Designing a helical minibinder against a DUF4440 domain

A site made of loops and strands poses a mixed chemical problem. Its exposed backbone groups need hydrogen-bond partners if they lose water, its greasy side chains offer surface to bury, and its arginines make the placement of charge a consideration. The target here is a bacterial DUF4440 domain-containing protein, and the binder is a 94-residue minibinder. Nothing has been assayed: every structure and every effect on binding is a model's prediction.

Target sequence: MEELHEVAAALRAREPLFHREAFGLTREYHERMTESDFWEVGASGRRYSREYIIESLEKRYASLIRTTWYIEDFQCREIAEQNYLVTYTLFQGERLSRRSTIWRRSGSDWKVVYHQGTLVE

Starting binder: SGKDVTIEEVEAVLRAAQAALEEFQSAVDDEGVKPDKELRKAWAALLGKGQKLEGYLEDEIIFKKKQKEIKALYKIVKKAIKELKKLIKEAKKR

A model of the two together, with the target as the first chain:
């Protein structure tokens, strides 16, 4: 059984979701790490499709100002076999949100099952 | 000064801004810094002003027409870089 601390380190390296340039700047990477039925709820409560998110990220990675966030309070817990819940606080400029991501281990890969943000007032 | 800022000068300050933002993120991620209110405000200011300045690079006609605004913002970004780097250094001592 893989130790939880090793899983947490792997997922910490992949969070915040869709902001880690080191894991890919291409559509192919982002399509590989999400399930075909992926969707998310943004901090405003809006639902965003996989395609919309991927297109938005491609534009962001072309910018000179690309490092736009930091996180605190990262936690990882196993919620079912091969499935993990990650939670953290995300800072994006003046914007503060609480984030949760459900990750599924798929062989040697990680897939995002669900992501939700909630704006902090 | 009355001298216009160039696209190259704006790009250089934006690269310096990006380097400072990377330094901040490394301090938090790799060195365990937990930003206080002052440091967070400095970080958010550089990020916001940097993104606004970068927006002026999208259209050469606007870039030439808005030189007063761009020069002011360029100076603000340069000051914001220095302030952020100072506060990162101070935070690492705590």
């Amino acid at each position: 059984m893989e130790e939880l601390h090793e899983v947490a380190a792997a997922l910490r390296a992949r969070e915040p979701l869709f902001h880690r340039e080191a894991f890919g700047l291409t559509r192919e990477y982002h399509e590989r790490m999400t399930e075909s039925d992926f969707w998310e709820v943004g901090a405003s409560g809006r639902r965003y499709s996989r395609e919309y998110i991927i297109e938005s990220l491609e534009k962001r990675y072309a910018s000179l100002i690309r490092t736009t966030w930091y996180i605190e309070d990262f936690q990882c817990r196993e919620i079912a076999e091969q499935n993990y819940l990650v939670t953290y606080t995300l800072f994006q400029g003046e914007r503060l949100s609480r984030r949760s991501t459900i990750w599924r281990r798929s062989g040697s890969d990680w897939k995002v099952v669900y992501h939700q943000g909630t704006l902090v007032e | 000064s009355g001298k216009d800022v160039t696209i190259e000068e704006v790009e250089a300050v934006l690269r310096a801004a990006q380097a400072a933002l990377e330094e901040f993120q490394s301090a938090v991620d790799d060195e365990g810094v937990k930003p206080d209110k002052e440091l967070r405000k400095a970080w958010a200011a550089l990020l916001g002003k940097g993104q606004k300045l970068e927006g002026y690079l999208e259209d050469e006609i606007i870039f030439k027409k808005k030189q007063k605004e761009i020069k002011a913002l360029y100076k603000i970004v340069k000051k914001a870089i220095k302030e952020l780097k100072k506060l990162i250094k101070e935070a690492k001592k705590r």

The binder presents its first two helices to the target's S63–T68 loop, the adjoining W69–E72 stretch and the F91–G93 segment, with the target's R12 and R20 to one side. Mutations always refer to the binder. Each variant is compared with the baseline, the best design up to that point.

1. L21K/D29R is predicted to be strongly deleterious. The binder's L21 lies against the target's I65 and T67, whereas lysine only hydrogen-bonds to the backbone of R66. The binder's D29 forms salt bridges with the target's R12 and R20, and arginine instead puts a positive charge beside R20. The pose shifts, and the binder's Q18 loses its hydrogen bonds to the target's T67. Lost packing and repulsion could both contribute.

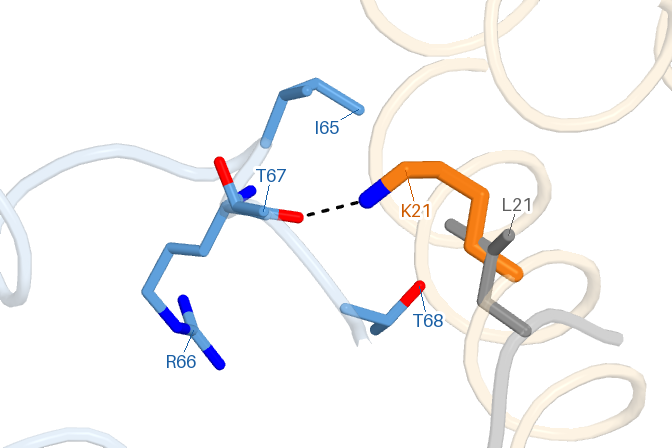
L21K beside the target's I65, R66, T67 and T68, with the old side chain gray, the new one orange and target residues blue. In every panel, a dashed line is a polar contact in that particular model; the text follows the consensus of the predictions, so the two can differ.

2. D29Q/G50A ranks better and becomes the baseline. Q29 gives up the salt bridges but rests against the target's W69 and Y70 and hydrogen-bonds to the backbone of I71. A50 adds a methyl group against the target's I65, which glycine only grazes, and alanine also generally favors a helix. Either may supply the gain, but the salt bridges appear dispensable.

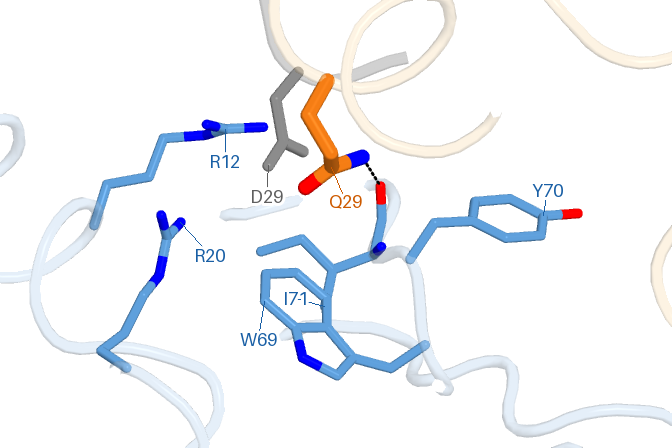
D29Q with the target's R12, R20, W69, Y70 and I71.

3. For E22S/L47W, predicted affinity is lower. Serine loses the contact that E22 makes with the target's T67. Tryptophan trades leucine's contact with the target's T68 for T67, Q92 and G93, while the binder's Q18 loses its hydrogen bonds to T67. The large ring may gain surface at the cost of its neighbors' fit.

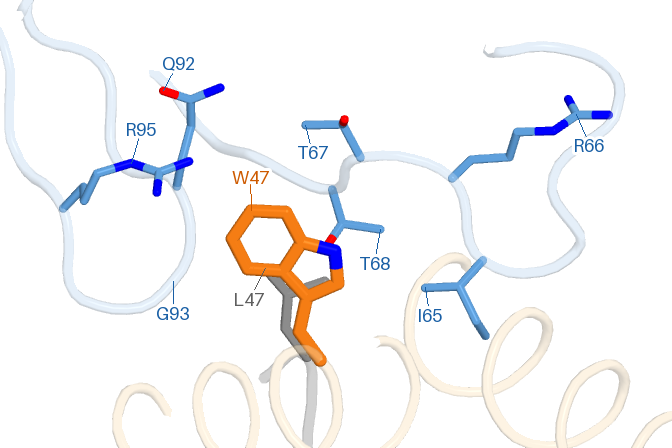
L47W among the target's I65–T68, Q92, G93 and R95.

4. E22Q/L47F also ranks worse. Q22 still touches the target's T67, and F47 keeps T68 while reaching Q92 and G93. The contacts do not explain the decline, although both aromatic replacements suggest that extra bulk at binder position 47 offers little.

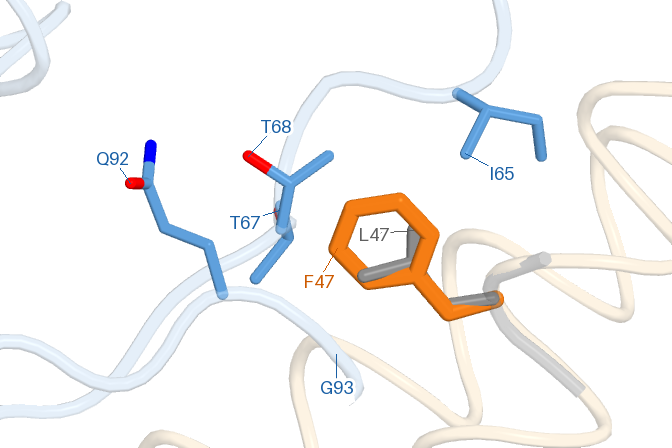
L47F with the target's I65, T67, T68, Q92 and G93.

5. L14R/Q29R gives much lower predicted affinity. R14 still meets the target's L64 and I65, but brings a charge to a hydrophobic patch. R29 loses glutamine's bond to the target's I71 backbone and sits near R20, where repulsion is likely. The binder's Q18 also lets go of the target's T67.

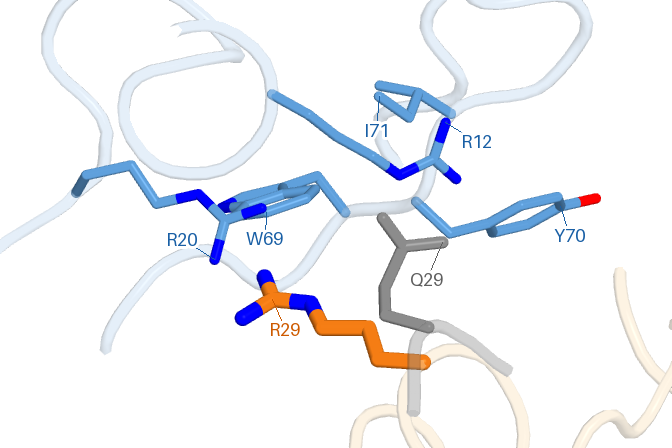
Q29R with the target's R12, R20, W69, Y70 and I71.

6. E11K/E54Q is predicted to be beneficial and is carried forward. K11 touches the target's L64, as glutamate does. Q54 keeps the hydrogen bonds to the target's L64 and I65 backbone, and its packing moves from S63 and L64 to I65. A neutral amide may be cheaper to bury here than a carboxylate. The binder's E22 gains a salt bridge to the target's R66, while Q18 loses its bonds to T67, so that loss alone need not sink a design.

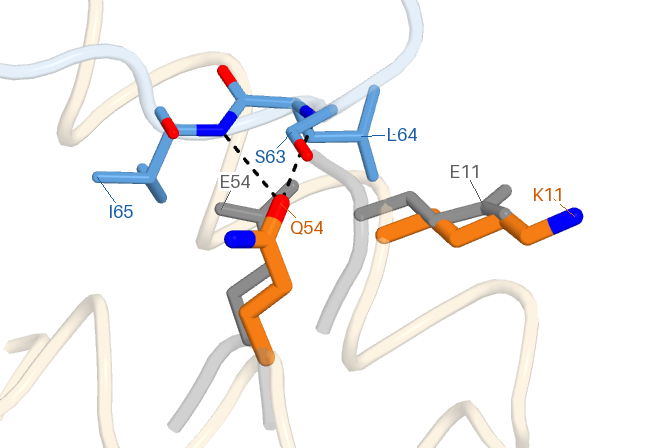
E54Q and E11K beside the target's S63, L64 and I65.

7. Q29R/Q54E ranks worse. R29 again exchanges glutamine's strand contacts for a position near the target's positive R20. E54 returns to the target's S63 and L64, keeping the backbone bonds. The binder's Q18 regains its bonds to the target's T67, and E22 loses its bridge to R66. With arginine also present, this reversion cannot isolate the value of Q54.

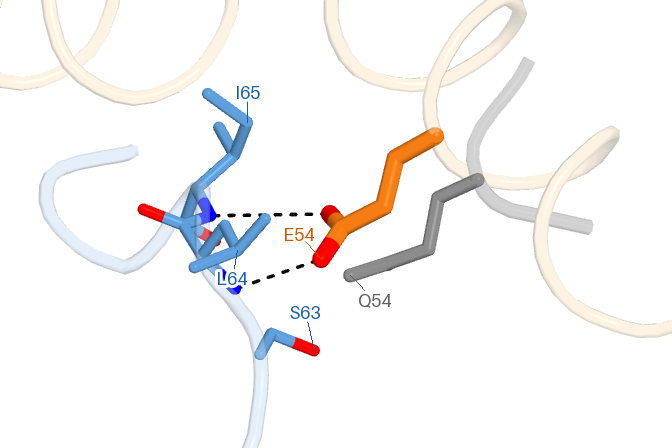
Q54E beside the target's S63, L64 and I65.

8. With Q29H/R40I, the ranking falls sharply. The binder can no longer be placed reliably, so no new contacts can be read. The variant removes Q29, which bonds to the target's I71 backbone, and R40, which only brushes Y70. Histidine may lack the right reach, but isoleucine could also be responsible.

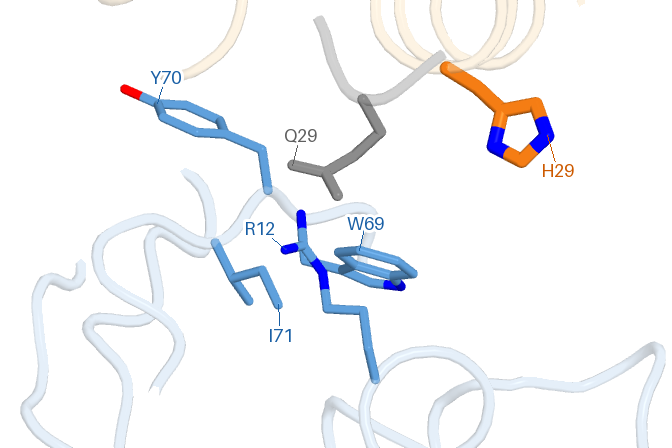
Q29H laid onto the earlier design's pose, with the target's R12, W69, Y70 and I71.

9. Q18V/L47N is predicted to be highly deleterious. Valine still touches the target's I65, but its side chain cannot replace glutamine's hydrogen bond to the R66 backbone. N47 bonds to the target's T68 in place of leucine's contact with T67, and the binder's E22 loses its salt bridge. A new polar contact apparently does not repay these losses.

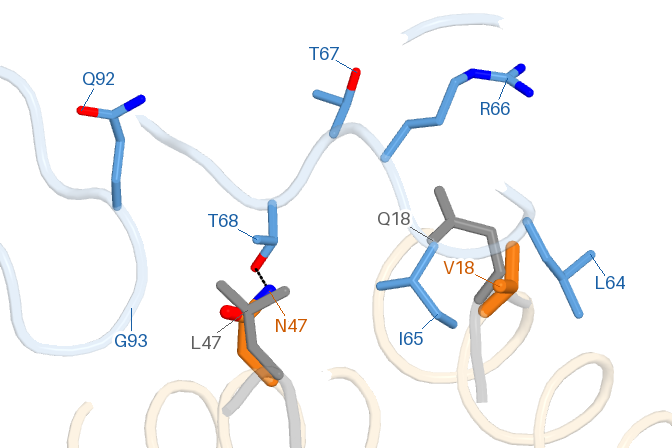
L47N and Q18V with the target's L64–T68, Q92 and G93.

10. W43H/Q54A ranks far worse. The binder's W43 spreads across the target's T68–Y70 and F91–G93, while the smaller histidine keeps only a hydrogen bond to T68. A54 loses the bonds to the target's loop backbone and scarcely reaches I65. Both mutations strip away contact surface, which probably explains the large drop.

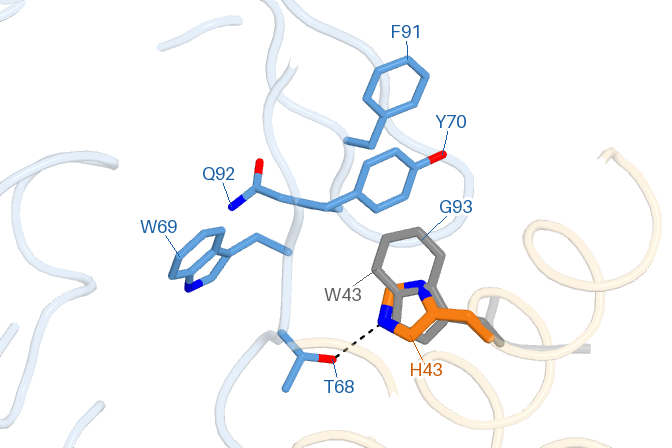
W43H with the target's T68–Y70 and F91–G93.

11. Predicted affinity is lower for L14V/Q54Y. V14 keeps the target's L64 and I65 as partners, though valine is shorter and less suited to a helix. Y54 lies against the target's S63 and L64 and bonds to the L64 backbone, but loses I65. The binder's Q51 also loses a hydrogen bond to the target's T67. The ring may fit this loop less well than a flexible side chain.

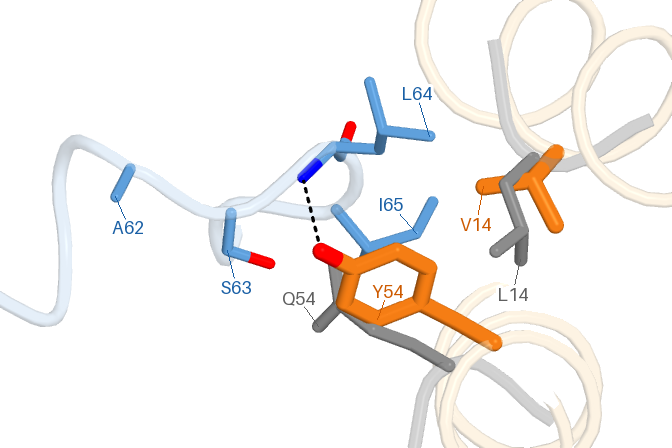
Q54Y and L14V with the target's A62, S63, L64 and I65.

12. Q29R/A44R ranks much worse. R44 touches the same target residues as alanine, G93 and E94, with no salt bridge to the latter. R29 keeps the target's W69, loses Y70 and I71, and again approaches R20. Every variant containing R29 has ranked worse despite different accompanying mutations, which makes repulsion a persuasive inference.

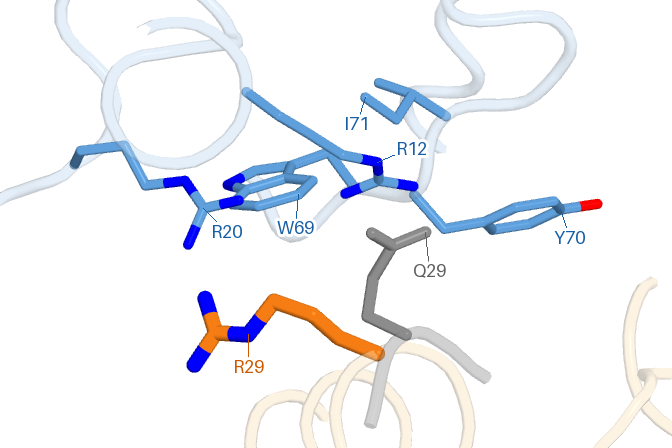
Q29R beside the target's R12, R20, W69, Y70 and I71.

13. Q25N/Q54L has higher predicted affinity and becomes the baseline. The shorter N25 keeps the bond to the target's W69 backbone, drops the one to its side chain, and shifts from T68 to T67. L54 gives up backbone hydrogen bonds for hydrophobic contact with the target's L64 and I65, a natural match for leucine. The binder's Q18 recovers its bonds to the target's T67, though E22 loses its salt bridge. The credit cannot be divided between the mutations.

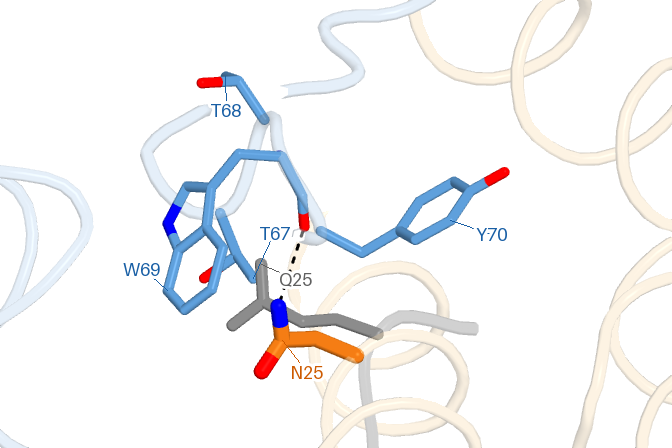
Q25N with the target's T67, T68, W69 and Y70.

14. F24W/R40E is predicted to be severely deleterious. The binder's F24 and R40 both lean on the target's Y70 in the baseline, and the variant has no dependable binding geometry. A larger ring might crowd the tyrosine, or reversing the charge might disturb its surroundings, but there are no contacts to decide by.

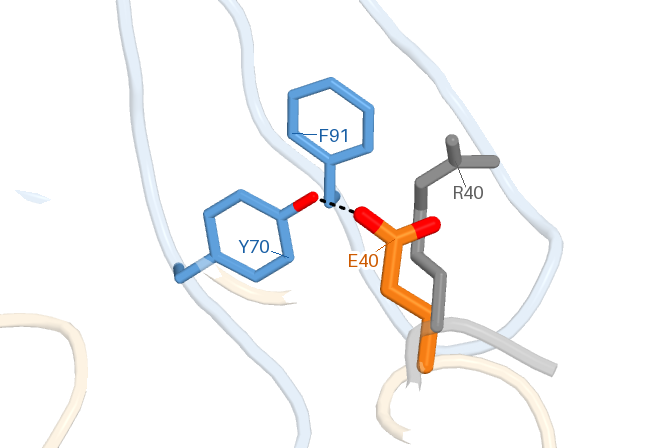
R40E beside the target's Y70 and F91.

15. R15Q/P35I is predicted to be neutral, and the baseline stays. Q15 only skims the target's L64, as arginine does, and I35 preserves proline's contact with Y70. The binder's E22 regains its bridge to the target's R66 without a net benefit. These peripheral positions seem tolerant.

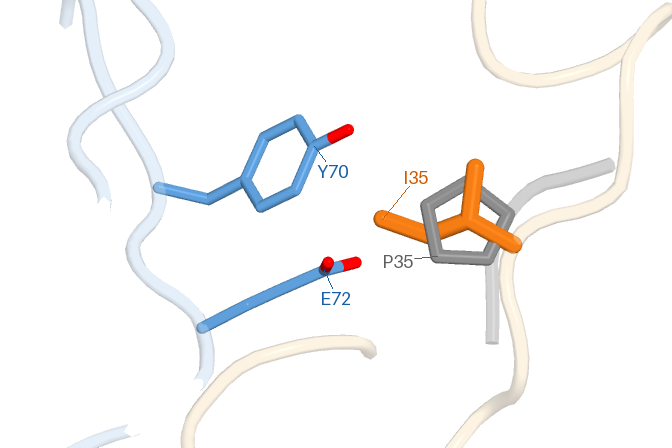
P35I beside the target's Y70 and E72.

16. For Q18H/E58I, predicted affinity is far lower. H18 keeps the bond to the target's R66 backbone, but loses those to T67 and the contact with I65. Neither residue at binder position 58 steadily touches the target. That points toward position 18, where a rigid ring may be unable to follow the loop as glutamine does, although an effect of I58 on the binder itself remains possible.

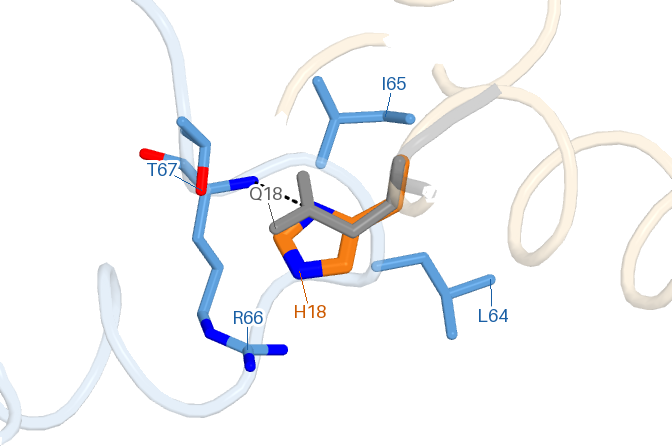
Q18H with the target's L64, I65, R66 and T67.

17. A50E/L54Y ranks far worse. The binder's A50 and L54 both meet the target's I65 in the baseline, and after mutation the model finds no trustworthy placement. A carboxylate beside a hydrophobic side chain and a bulky ring are both plausible causes, and tyrosine also features in the lower-ranked variant 11.

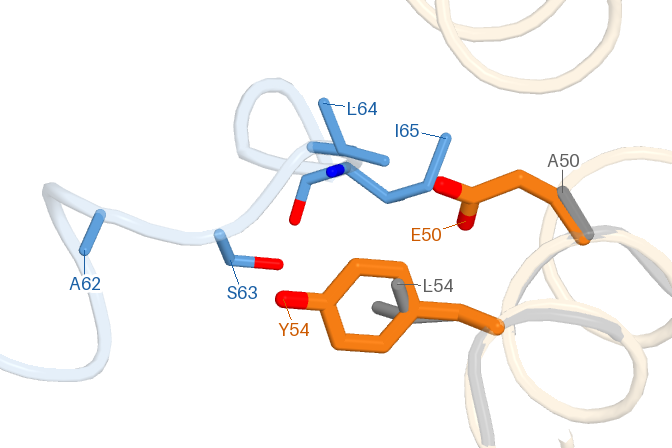
L54Y and A50E laid onto the earlier design's pose, with the target's A62, S63, L64 and I65.

18. Q29W/W43Y is predicted to be strongly deleterious. W29 makes new contacts with the target's R12, E15 and F74, but loses Y70 and the bond to the I71 backbone. Y43 bonds to the target's backbone at T68, F91 and G93, yet no longer lies against F91 and Q92. The many new contacts do not explain the outcome; perhaps the lost ones matter more.

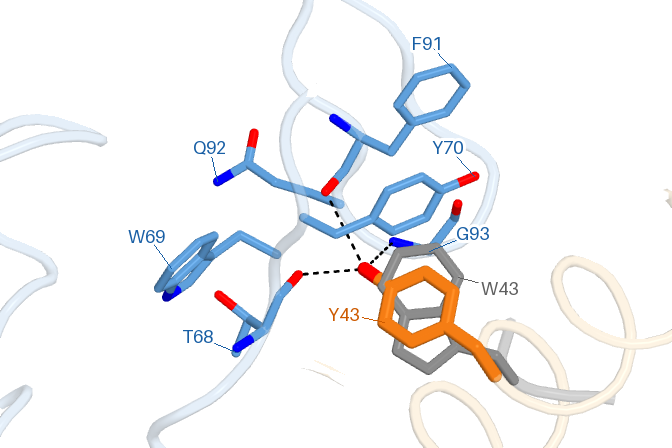
W43Y with the target's T68–Y70 and F91–G93.

19. E22R/L54Q ranks about the same, so the baseline is kept. R22 loses glutamate's contact with the target's T67 and sits near the like-charged R66. Q54 retains the target's L64 and I65, adds S63 and restores the backbone bonds. Unless the effects cancel, position 22 is forgiving, and leucine and glutamine serve comparably at 54.

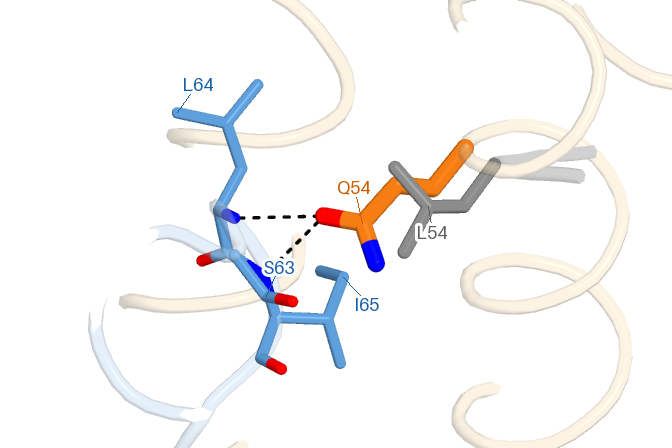
L54Q beside the target's S63, L64 and I65.

The best design overall is variant 13, which carries E11K/Q25N/D29Q/G50A/E54L. It ranks far better than the starting binder, and its interface is predicted with confidence.

Final binder: SGKDVTIEEVKAVLRAAQAALEEFNSAVQDEGVKPDKELRKAWAALLGKAQKLLGYLEDEIIFKKKQKEIKALYKIVKKAIKELKKLIKEAKKR

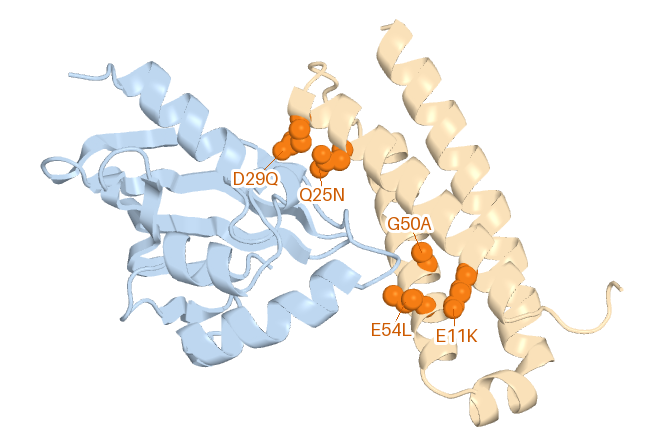
The final complex, with the target pale blue, the binder pale orange and side chains that differ from the start as orange spheres.

What does this target want? Since mutations come in pairs, preferences at single positions remain inferences. Around the target's L64 and I65, the predictions favor aliphatic side chains: leucine at binder positions 14 and 21, alanine at 50, and leucine or glutamine at 54. Along the target's exposed backbone they favor neutral amides, with the binder's Q18 bonding to R66 and T67, N25 to W69, and Q29 to I71. They also favor keeping the binder's W43 across the target's W69, Y70 and F91–G93, with L47 nearby and F24 and R40 against Y70. Binder positions 15, 22 and 35 look more permissive.

The predictions most consistently disfavor arginine at binder position 29, near the target's R20. They also argue against new charges at 14, 21 and 50, aromatic rings at 29, 47 and 54, and replacing Q18 or W43. The favored designs match each patch in size and polarity, and extra contacts alone do not secure higher predicted affinity.